# Designing a nanobody against the Stormageddonvirus head-to-tail stopper

The target is the head-to-tail stopper of Stormageddonvirus.

Target sequence: MYIRSCKGHRPPSLTEEIPMNDMMHRPEVSFPLRAIGKGEYEGTKVINGTKVVMNADKSMWAENTWSLHVWTVKADEDGYERYTLIHKSTEWSLKDCRMQAKMIATYEI

Starting nanobody, numbered sequentially along its chain: DVQLVESGGGLVQPGGSLRLSCAASGRGFSEYSVGWFRQAPGKEREFVVAISPGGNTIDAVSLEGRFTISRDNAKNTVYLQINSLRPEDTAVYYCASTRRRYILRLIDEDTYSYWGQGTLVTVSS

Predicted structure:
């Protein structure tokens, strides 16, 4: 589930047609993905009070195939962390994984 | 080296609950991560939930929080509590263990070195 919200400097033509206005106002949230192994990239960041972990992995089987996984992490009643998957996608490249990570960090958390 | 035996499977009505057990033998069970996987008839085996040695857990969003894993190191046992059972939960459930501790790798079937023989859960009215 994705929530699009952005604000920009573009004047609205109609209230119901300000499709990207909220999105253009929302400051971008970077989510760097760093190498943690061959074809394995990971980032961790707290966004709006929520710990988020993202992992981008290159397929060993198919060219131009990467997977992106996004988890939220919350402590349960016992103090243990629970990782909940909130996004899973197949991407063409690492560049696309990074773009998607930024979009999720900006609009979906 | 760990030997795993699942139990607790059976026939259950939709909406019911079931608790599966994964009993382990061997030294050092507290140092192992344990995952649950399931395989429905005619489908590939899929990840359900896992628990690290430290008690952190990871689950699949498609399960909608209905599956809860816990561990009791004193009894060398991991439990899978399944609530609000649905017909699509019908499957053979497998527990598996690994010395890998990194939580994000526990979703990968190939991470696991030891597997139980499975316990059948059938959800039918």
């Amino acid at each position: 589930m994705y929530i699009r919200s952005c604000k920009g400097h573009r004047p609205p033509s109609l209230t119901e047609e300000i499709p990207m206005n909220d999105m253009m106002h929302r400051p971008e949230v970077s989510f760097p993905l760093r190498a943690i192994g061959k074809g394995e990239y990971e980032g961790t960041k707290v966004i709006n009070g929520t710990k988020v972990v993202m992992n981008a992995d290159k397929s060993m089987w198919a060219e131009n195939t990467w997977s992106l996984h996004v988890w939220t992490v919350k402590a349960d009643e016992d103090g243990y962390e629970r990782y909940t998957l909130i996004h899973k996608s197949t991407e063409w490249s690492l560049k696309d994984c990074r773009m998607q990570a930024k979009m999720i960090a900006t609009y979906e958390i | 080296d760990v030997q795993l035996v699942e139990s607790g499977g059976g026939l259950v009505q939709p909406g019911g609950s079931l608790r599966l057990s994964c009993a382990a033998s061997g030294r050092g069970f507290s140092e192992y991560s344990v995952g649950w996987f399931r395989q429905a008839p005619g489908k590939e085996r899929e990840f359900v939930v896992a628990i690290s040695p430290g008690g952190n857990t990871i689950d699949a969003v498609s399960l909608e929080g209905r599956f809860t894993i816990s561990r009791d190191n004193a009894k060398n046992t991991v439990y899978l509590q399944i609530n609000s059972l649905r017909p699509e939960d019908t499957a053979v459930y497998y527990c598996a263990s690994t010395r890998r501790r990194y939580i994000l790798r526990l979703i990968d079937e190939d991470t696991y070195s030891y597997w139980g023989q499975g316990t059948l859960v059938t959800v039918s009215s």

All structures and binding effects described here are computed, not measured.

## Trial 1

Problem: What does Asn56His, in the binder's CDR2 loop, do to the starting design?

Solution: It is predicted to be neutral, and the starting design remains the running best. Asn56 rests against target Glu81 and hydrogen-bonds to its backbone. Histidine makes no lasting contact and the pose shifts, so those interactions appear dispensable here.

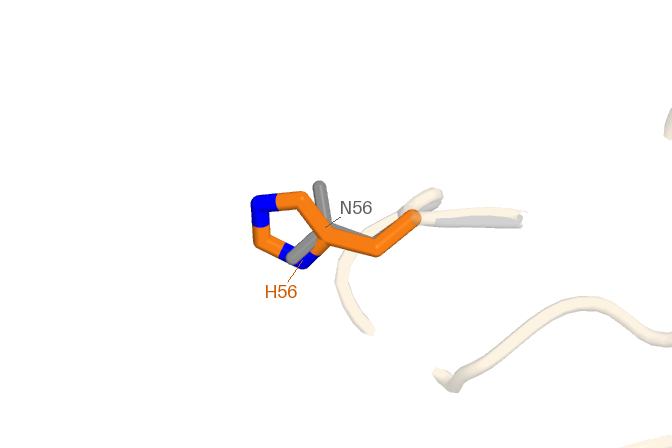
Asn56His, with the old binder overlaid on the new pose: the old side chain is gray, the new one orange, and target residues, blue in close-ups, are too distant to appear. The close-ups each come from a single predicted structure, whose polar contacts are dashed; the discussion ignores those that don't recur across predictions.

## Trial 2

Problem: How does the binder respond to Leu104Pro in CDR3?

Solution: Predicted affinity is far lower. Leu104 lies against target Trp71 and Tyr83, and the variant has no reliable pose. Proline probably both removes this hydrophobic contact and constrains the loop backbone.

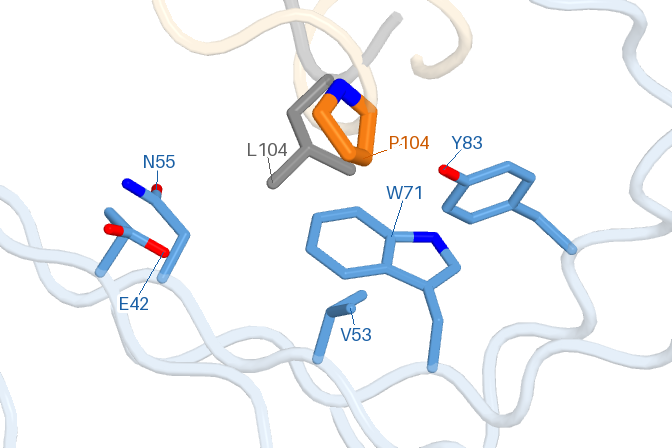
Leu104Pro with target Glu42, Val53, Asn55, Trp71 and Tyr83.

## Trial 3

Problem: What follows from Asp59Met+Leu104His, in CDR2 and CDR3?

Solution: The pair is predicted to be deleterious. Binder Asp59 originally shares a backbone hydrogen bond with target Tyr83, but the variant cannot be placed with confidence. Polar histidine may suit target Trp71 and Tyr83 less than leucine does, though either mutation could be responsible.

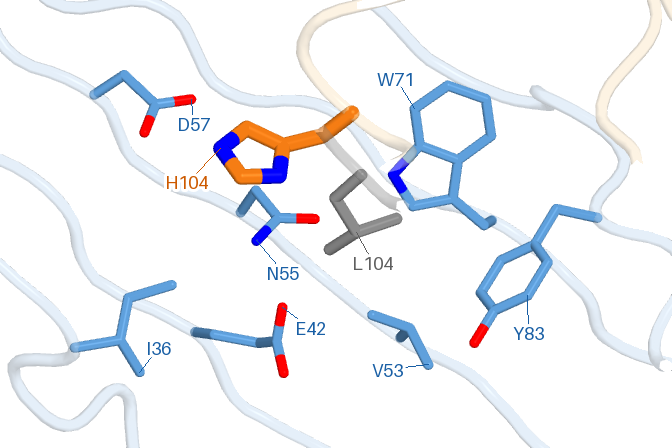
Leu104His amid target residues including Val53, Trp71 and Tyr83.

## Trial 4

Problem: Gly55Asp+Ile107Lys adds a charge to both CDR2 and CDR3. What happens?

Solution: Predicted affinity is much lower, and no convincing pose emerges. In the running best, Gly55 grazes target Tyr80 and Ile107 leans on target Trp71. Charged groups are costly to strip of water, which may disfavor either mutation beside these rings.

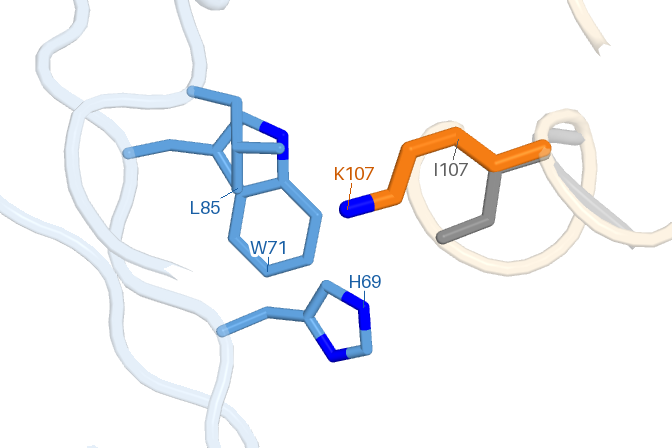
Ile107Lys overlaid on the earlier pose, with target His69, Trp71 and Leu85.

## Trial 5

Problem: Does lengthening a CDR2 side chain with Asp59Glu matter?

Solution: Predicted affinity is about the same, so Asp59 stays. The residue's backbone hydrogen bond switches from target Tyr83 to target Ile3. Glutamate preserves the negative charge, but the contacts do not explain the change of partner.

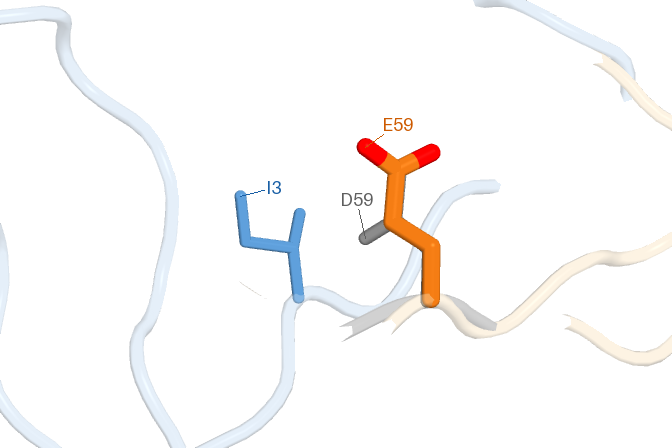
Asp59Glu with target Ile3, the old binder overlaid on the new pose.

## Trial 6

Problem: How does Asp59Tyr+Tyr102His, spanning CDR2 and CDR3, fare?

Solution: It is predicted to be deleterious, and its pose is uncertain. Binder Tyr102 starts with a hydrogen bond to target Glu42, which the shorter histidine may not reach. Alternatively, a bulky ring at position 59 may disturb backbone pairing with target Tyr83.

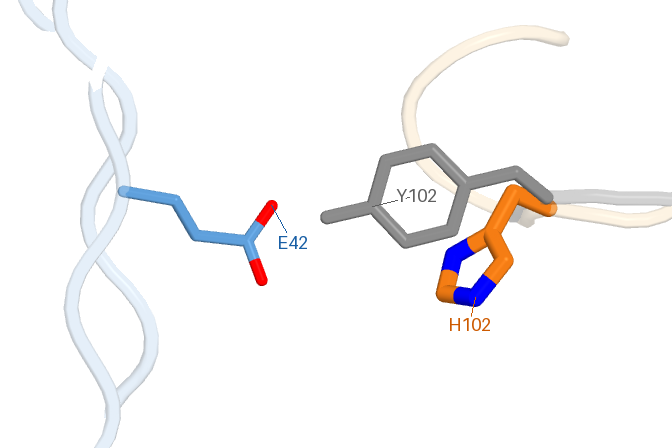
Tyr102His overlaid on the earlier pose, with target Glu42.

## Trial 7

Problem: What is the effect of Gly55Arg in CDR2?

Solution: Predicted affinity is higher, and this variant becomes the running best. Where glycine only brushes target Tyr80, arginine settles against it, and the pose shifts. The long side chain plausibly offers the ring a packing surface that glycine lacks.

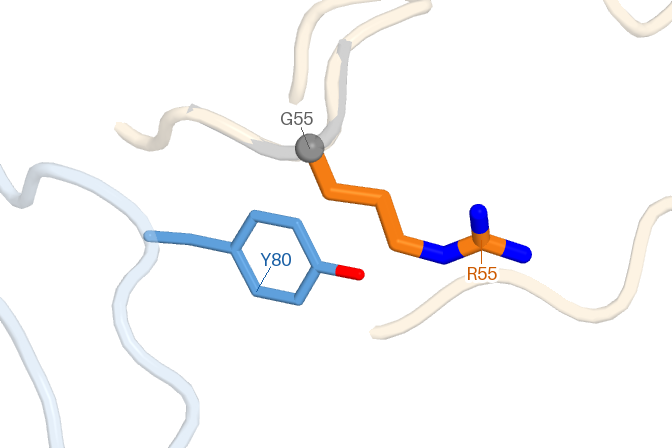
Gly55Arg with target Tyr80.

## Trial 8

Problem: Arg55Gly+Ile103Val reverts CDR2 and shortens a CDR3 side chain. What results?

Solution: Predicted affinity is lower. Binder position 55 loses contact with target Tyr80, position 103 loses contact with target Tyr83, and the nanobody adopts a different pose. Undoing the previous gain could be explanation enough, so the cost of valine is unclear.

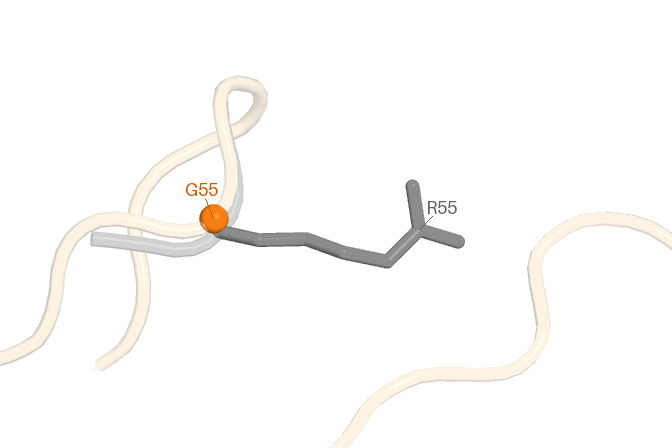
Arg55Gly, the old binder overlaid on the new pose, with no target residue near enough to draw.

## Trial 9

Problem: What does trading a charge for a ring, through Arg105Tyr in CDR3, do?

Solution: The mutation is predicted to be neutral and is not kept. Arg105 forms salt bridges with target Glu40 and Asp57, whereas tyrosine only skims Glu40. The bridges may bring little net benefit, perhaps because water solvates these charges about as well.

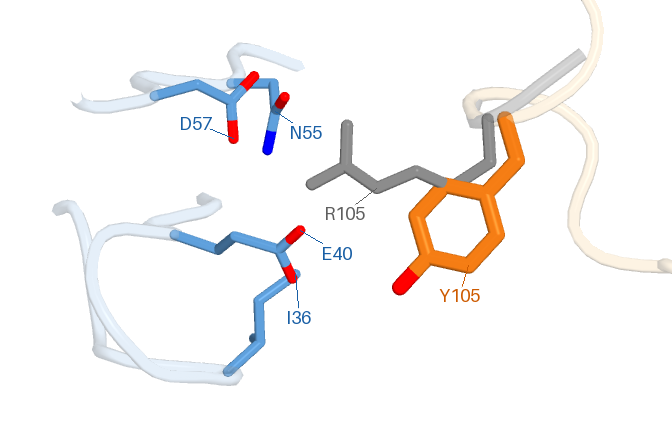
Arg105Tyr with target Ile36, Glu40, Asn55 and Asp57.

## Trial 10

Problem: How does Arg55Leu+Ile107Gln, in CDR2 and CDR3, compare with the running best?

Solution: Its predicted affinity is far lower. Leu55 still lies against target Tyr80, but Gln107 hardly reaches target His69 and Trp71, both of which isoleucine packs against. Together with trial 4, this suggests that position 107 needs a hydrophobic side chain, although neither trial isolates it.

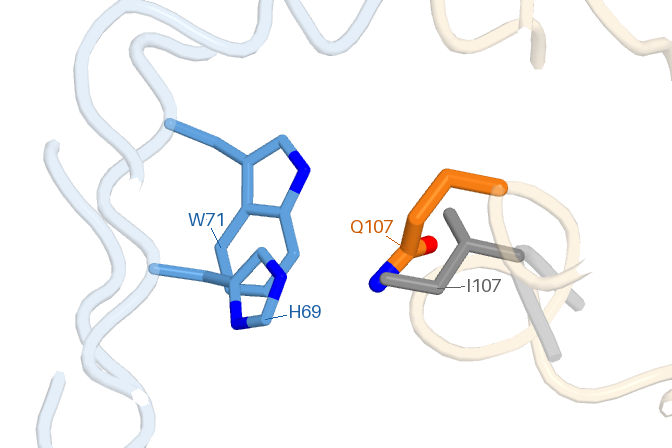
Ile107Gln with target His69 and Trp71.

## Trial 11

Problem: What comes of Thr57Asp+Leu104Trp, again in CDR2 and CDR3?

Solution: The pair is predicted to be strongly deleterious, leaving no trustworthy pose. Binder Thr57 pairs its backbone with target Glu81 and Tyr83, while Leu104 fits among target Val53, Trp71 and Tyr83. Tryptophan may be too large for that space, and aspartate may be repelled by Glu81.

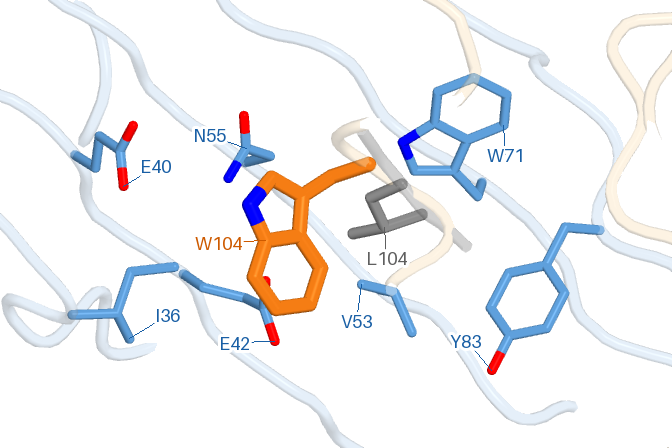
Leu104Trp overlaid on the earlier pose, with target residues including Val53, Trp71 and Tyr83.

## Trial 12

Problem: Does Ser113Asp, late in CDR3, change the prediction?

Solution: Predicted affinity is essentially unchanged, and Ser113 stays. Neither side chain holds a steady contact with the target. Elsewhere, binder Arg105 loses its salt bridge to target Asp57 and binder Ile107 its packing against target Trp71. The contacts do not explain why the latter loss is tolerated.

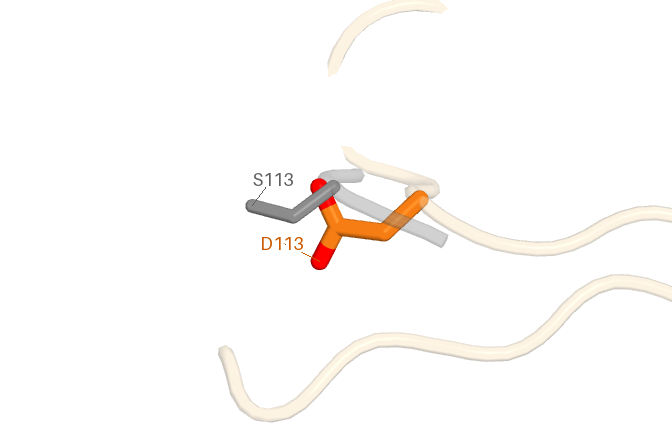
Ser113Asp, with no target residue near enough to draw.

## Trial 13

Problem: What does Ile58Ala+Arg105Tyr, in CDR2 and CDR3, do?

Solution: Predicted affinity is far higher, and both mutations enter the running best. Ala58 keeps isoleucine's contact with target Trp71 but gives up Tyr83, and Tyr105 replaces the salt bridges with a light touch on target Glu40. Binder Leu104 gains contact with target Asn55, while Ile107 leaves target His69.

Because Arg105Tyr alone is predicted to be neutral in the same background, Ile58Ala is the likely driver, possibly in cooperation with Tyr105. A smaller side chain may let the loops settle better around the target's aromatic rings.

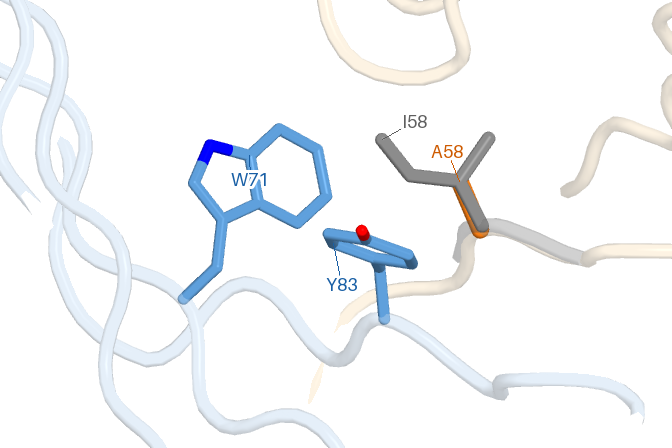
Ile58Ala with target Trp71 and Tyr83.

## Trial 14

Problem: Pro53Asn+Tyr102Asn puts an asparagine in both CDR2 and CDR3. What is the outcome?

Solution: The pair is predicted to be beneficial and is carried forward. Binder position 53 has no stable target contact before or after. Asn102 gives up tyrosine's hydrogen bond and packing with target Glu42, only brushing that residue and Ile36.

Meanwhile, binder Arg100 gains a salt bridge to target Glu40, and Tyr105 now rests on Glu40 and hydrogen-bonds to target Asp57. CDR3 seems to fit this acidic patch better, but neither mutation can be credited alone.

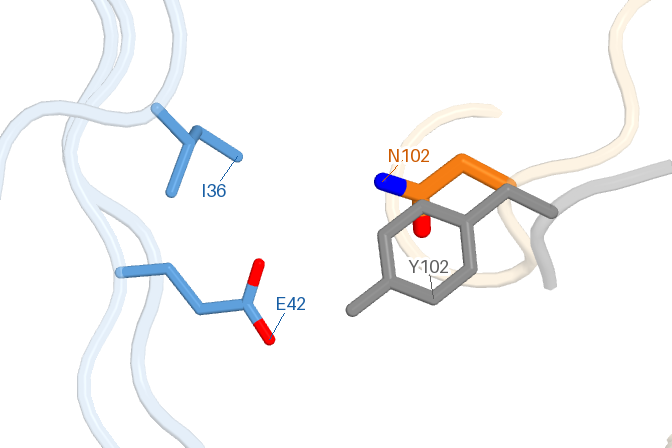
Tyr102Asn with target Ile36 and Glu42.

## Trial 15

Problem: How does the running best respond to Arg55Asn in CDR2?

Solution: The change is predicted to be neutral, so Arg55 remains. Asparagine also sits against target Tyr80, suggesting that contact with the ring matters more than positive charge or length.

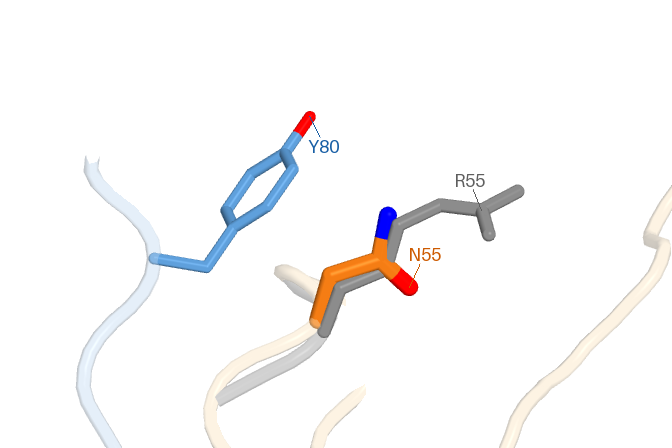
Arg55Asn with target Tyr80.

## Trial 16

Problem: What happens when Arg55Gly+Ala58Ile restores two original CDR2 residues?

Solution: Predicted affinity is much lower. Gly55 scarcely meets target Tyr80, while Ile58 contacts target Tyr83 again as well as Trp71. Binder Arg100 loses its salt bridge to target Glu40, and Leu104 loses target Glu42 and Val53. This fits the idea that bulk at position 58 hinders the seating of CDR3, though glycine probably contributes too.

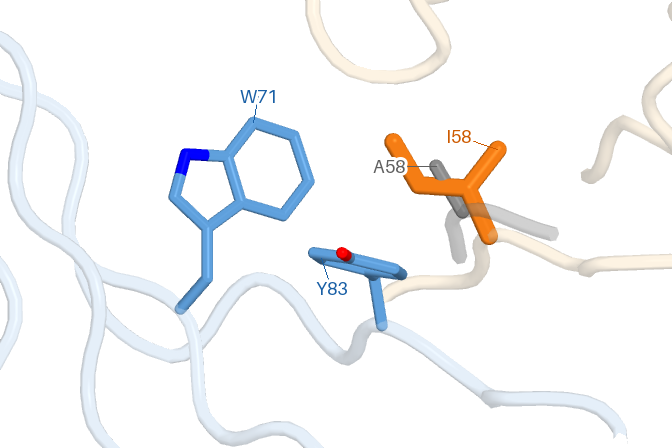
Ala58Ile with target Trp71 and Tyr83.

## Trial 17

Problem: What is the effect of the neighboring CDR2 mutations Asn56His+Thr57Val?

Solution: They are predicted to be strongly deleterious. His56 still touches and hydrogen-bonds to target Glu81, though the bond is no longer to its backbone. Val57 keeps the backbone pairing with target Glu81 and Tyr83 and adds contact with Tyr80. Binder Arg55 gains hydrogen bonds to the backbone of target Asp78 and Glu81, and Ile107 regains target His69.

However, binder Arg100 loses its salt bridge to target Glu40, and Leu104 loses target Asn55. The new CDR2 contacts may come at the expense of CDR3, but they do not readily explain so large a drop.

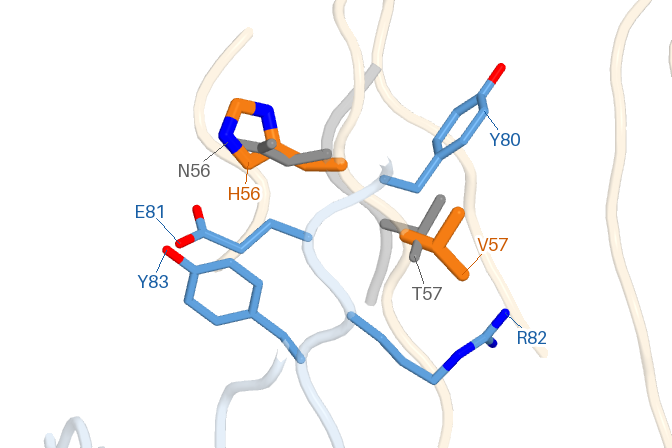
Asn56His+Thr57Val with target Tyr80, Glu81, Arg82 and Tyr83.

## What this target wants from a binder

The overall best design comes from trial 14 and carries Pro53Asn+Gly55Arg+Ile58Ala+Tyr102Asn+Arg105Tyr. Its predicted affinity is far higher than the starting design's, and its interface is modelled with confidence.

Final sequence: DVQLVESGGGLVQPGGSLRLSCAASGRGFSEYSVGWFRQAPGKEREFVVAISNGRNTADAVSLEGRFTISRDNAKNTVYLQINSLRPEDTAVYYCASTRRRNILYLIDEDTYSYWGQGTLVTVSS

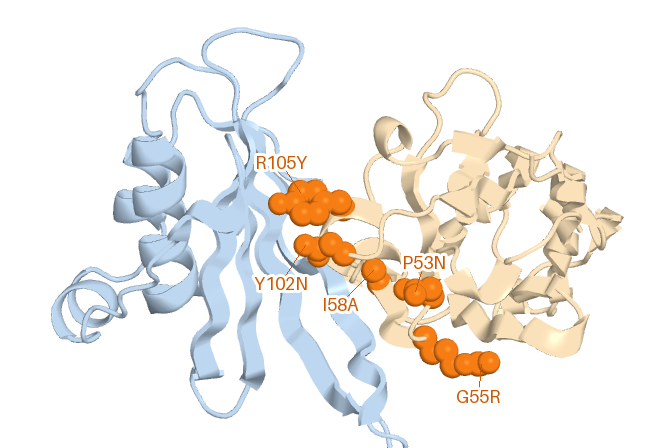
The final complex, with the target pale blue, the binder pale orange and side chains that differ from the start as orange spheres.

The predictions favor a binder that pairs with the target's strand, using the backbone of binder Thr57, Asp59 and Val61 to bond with target Glu81, Tyr83 and Leu85. In the final model, Asp59 also forms a salt bridge with target Arg82 and a hydrogen bond with Thr84. Beside this pairing, they favor small alanine at binder position 58 and a side chain at 55 that reaches target Tyr80, such as arginine or asparagine.

In CDR3, they favor aliphatic Ile103, Leu104 and Ile107 over the aromatic patch of target Trp71 and Tyr83. Binder Arg100 and Tyr105 engage the acidic patch of target Glu40 and Asp57, an arrangement that appears with asparagines at binder positions 53 and 102.

The predictions argue against proline at binder position 104 and glycine at 55, and probably isoleucine at 58. On the weaker evidence of paired mutations, they also discourage histidine or tryptophan at 104, polar or charged residues at 107, methionine or tyrosine at 59, and aspartate or valine at 57.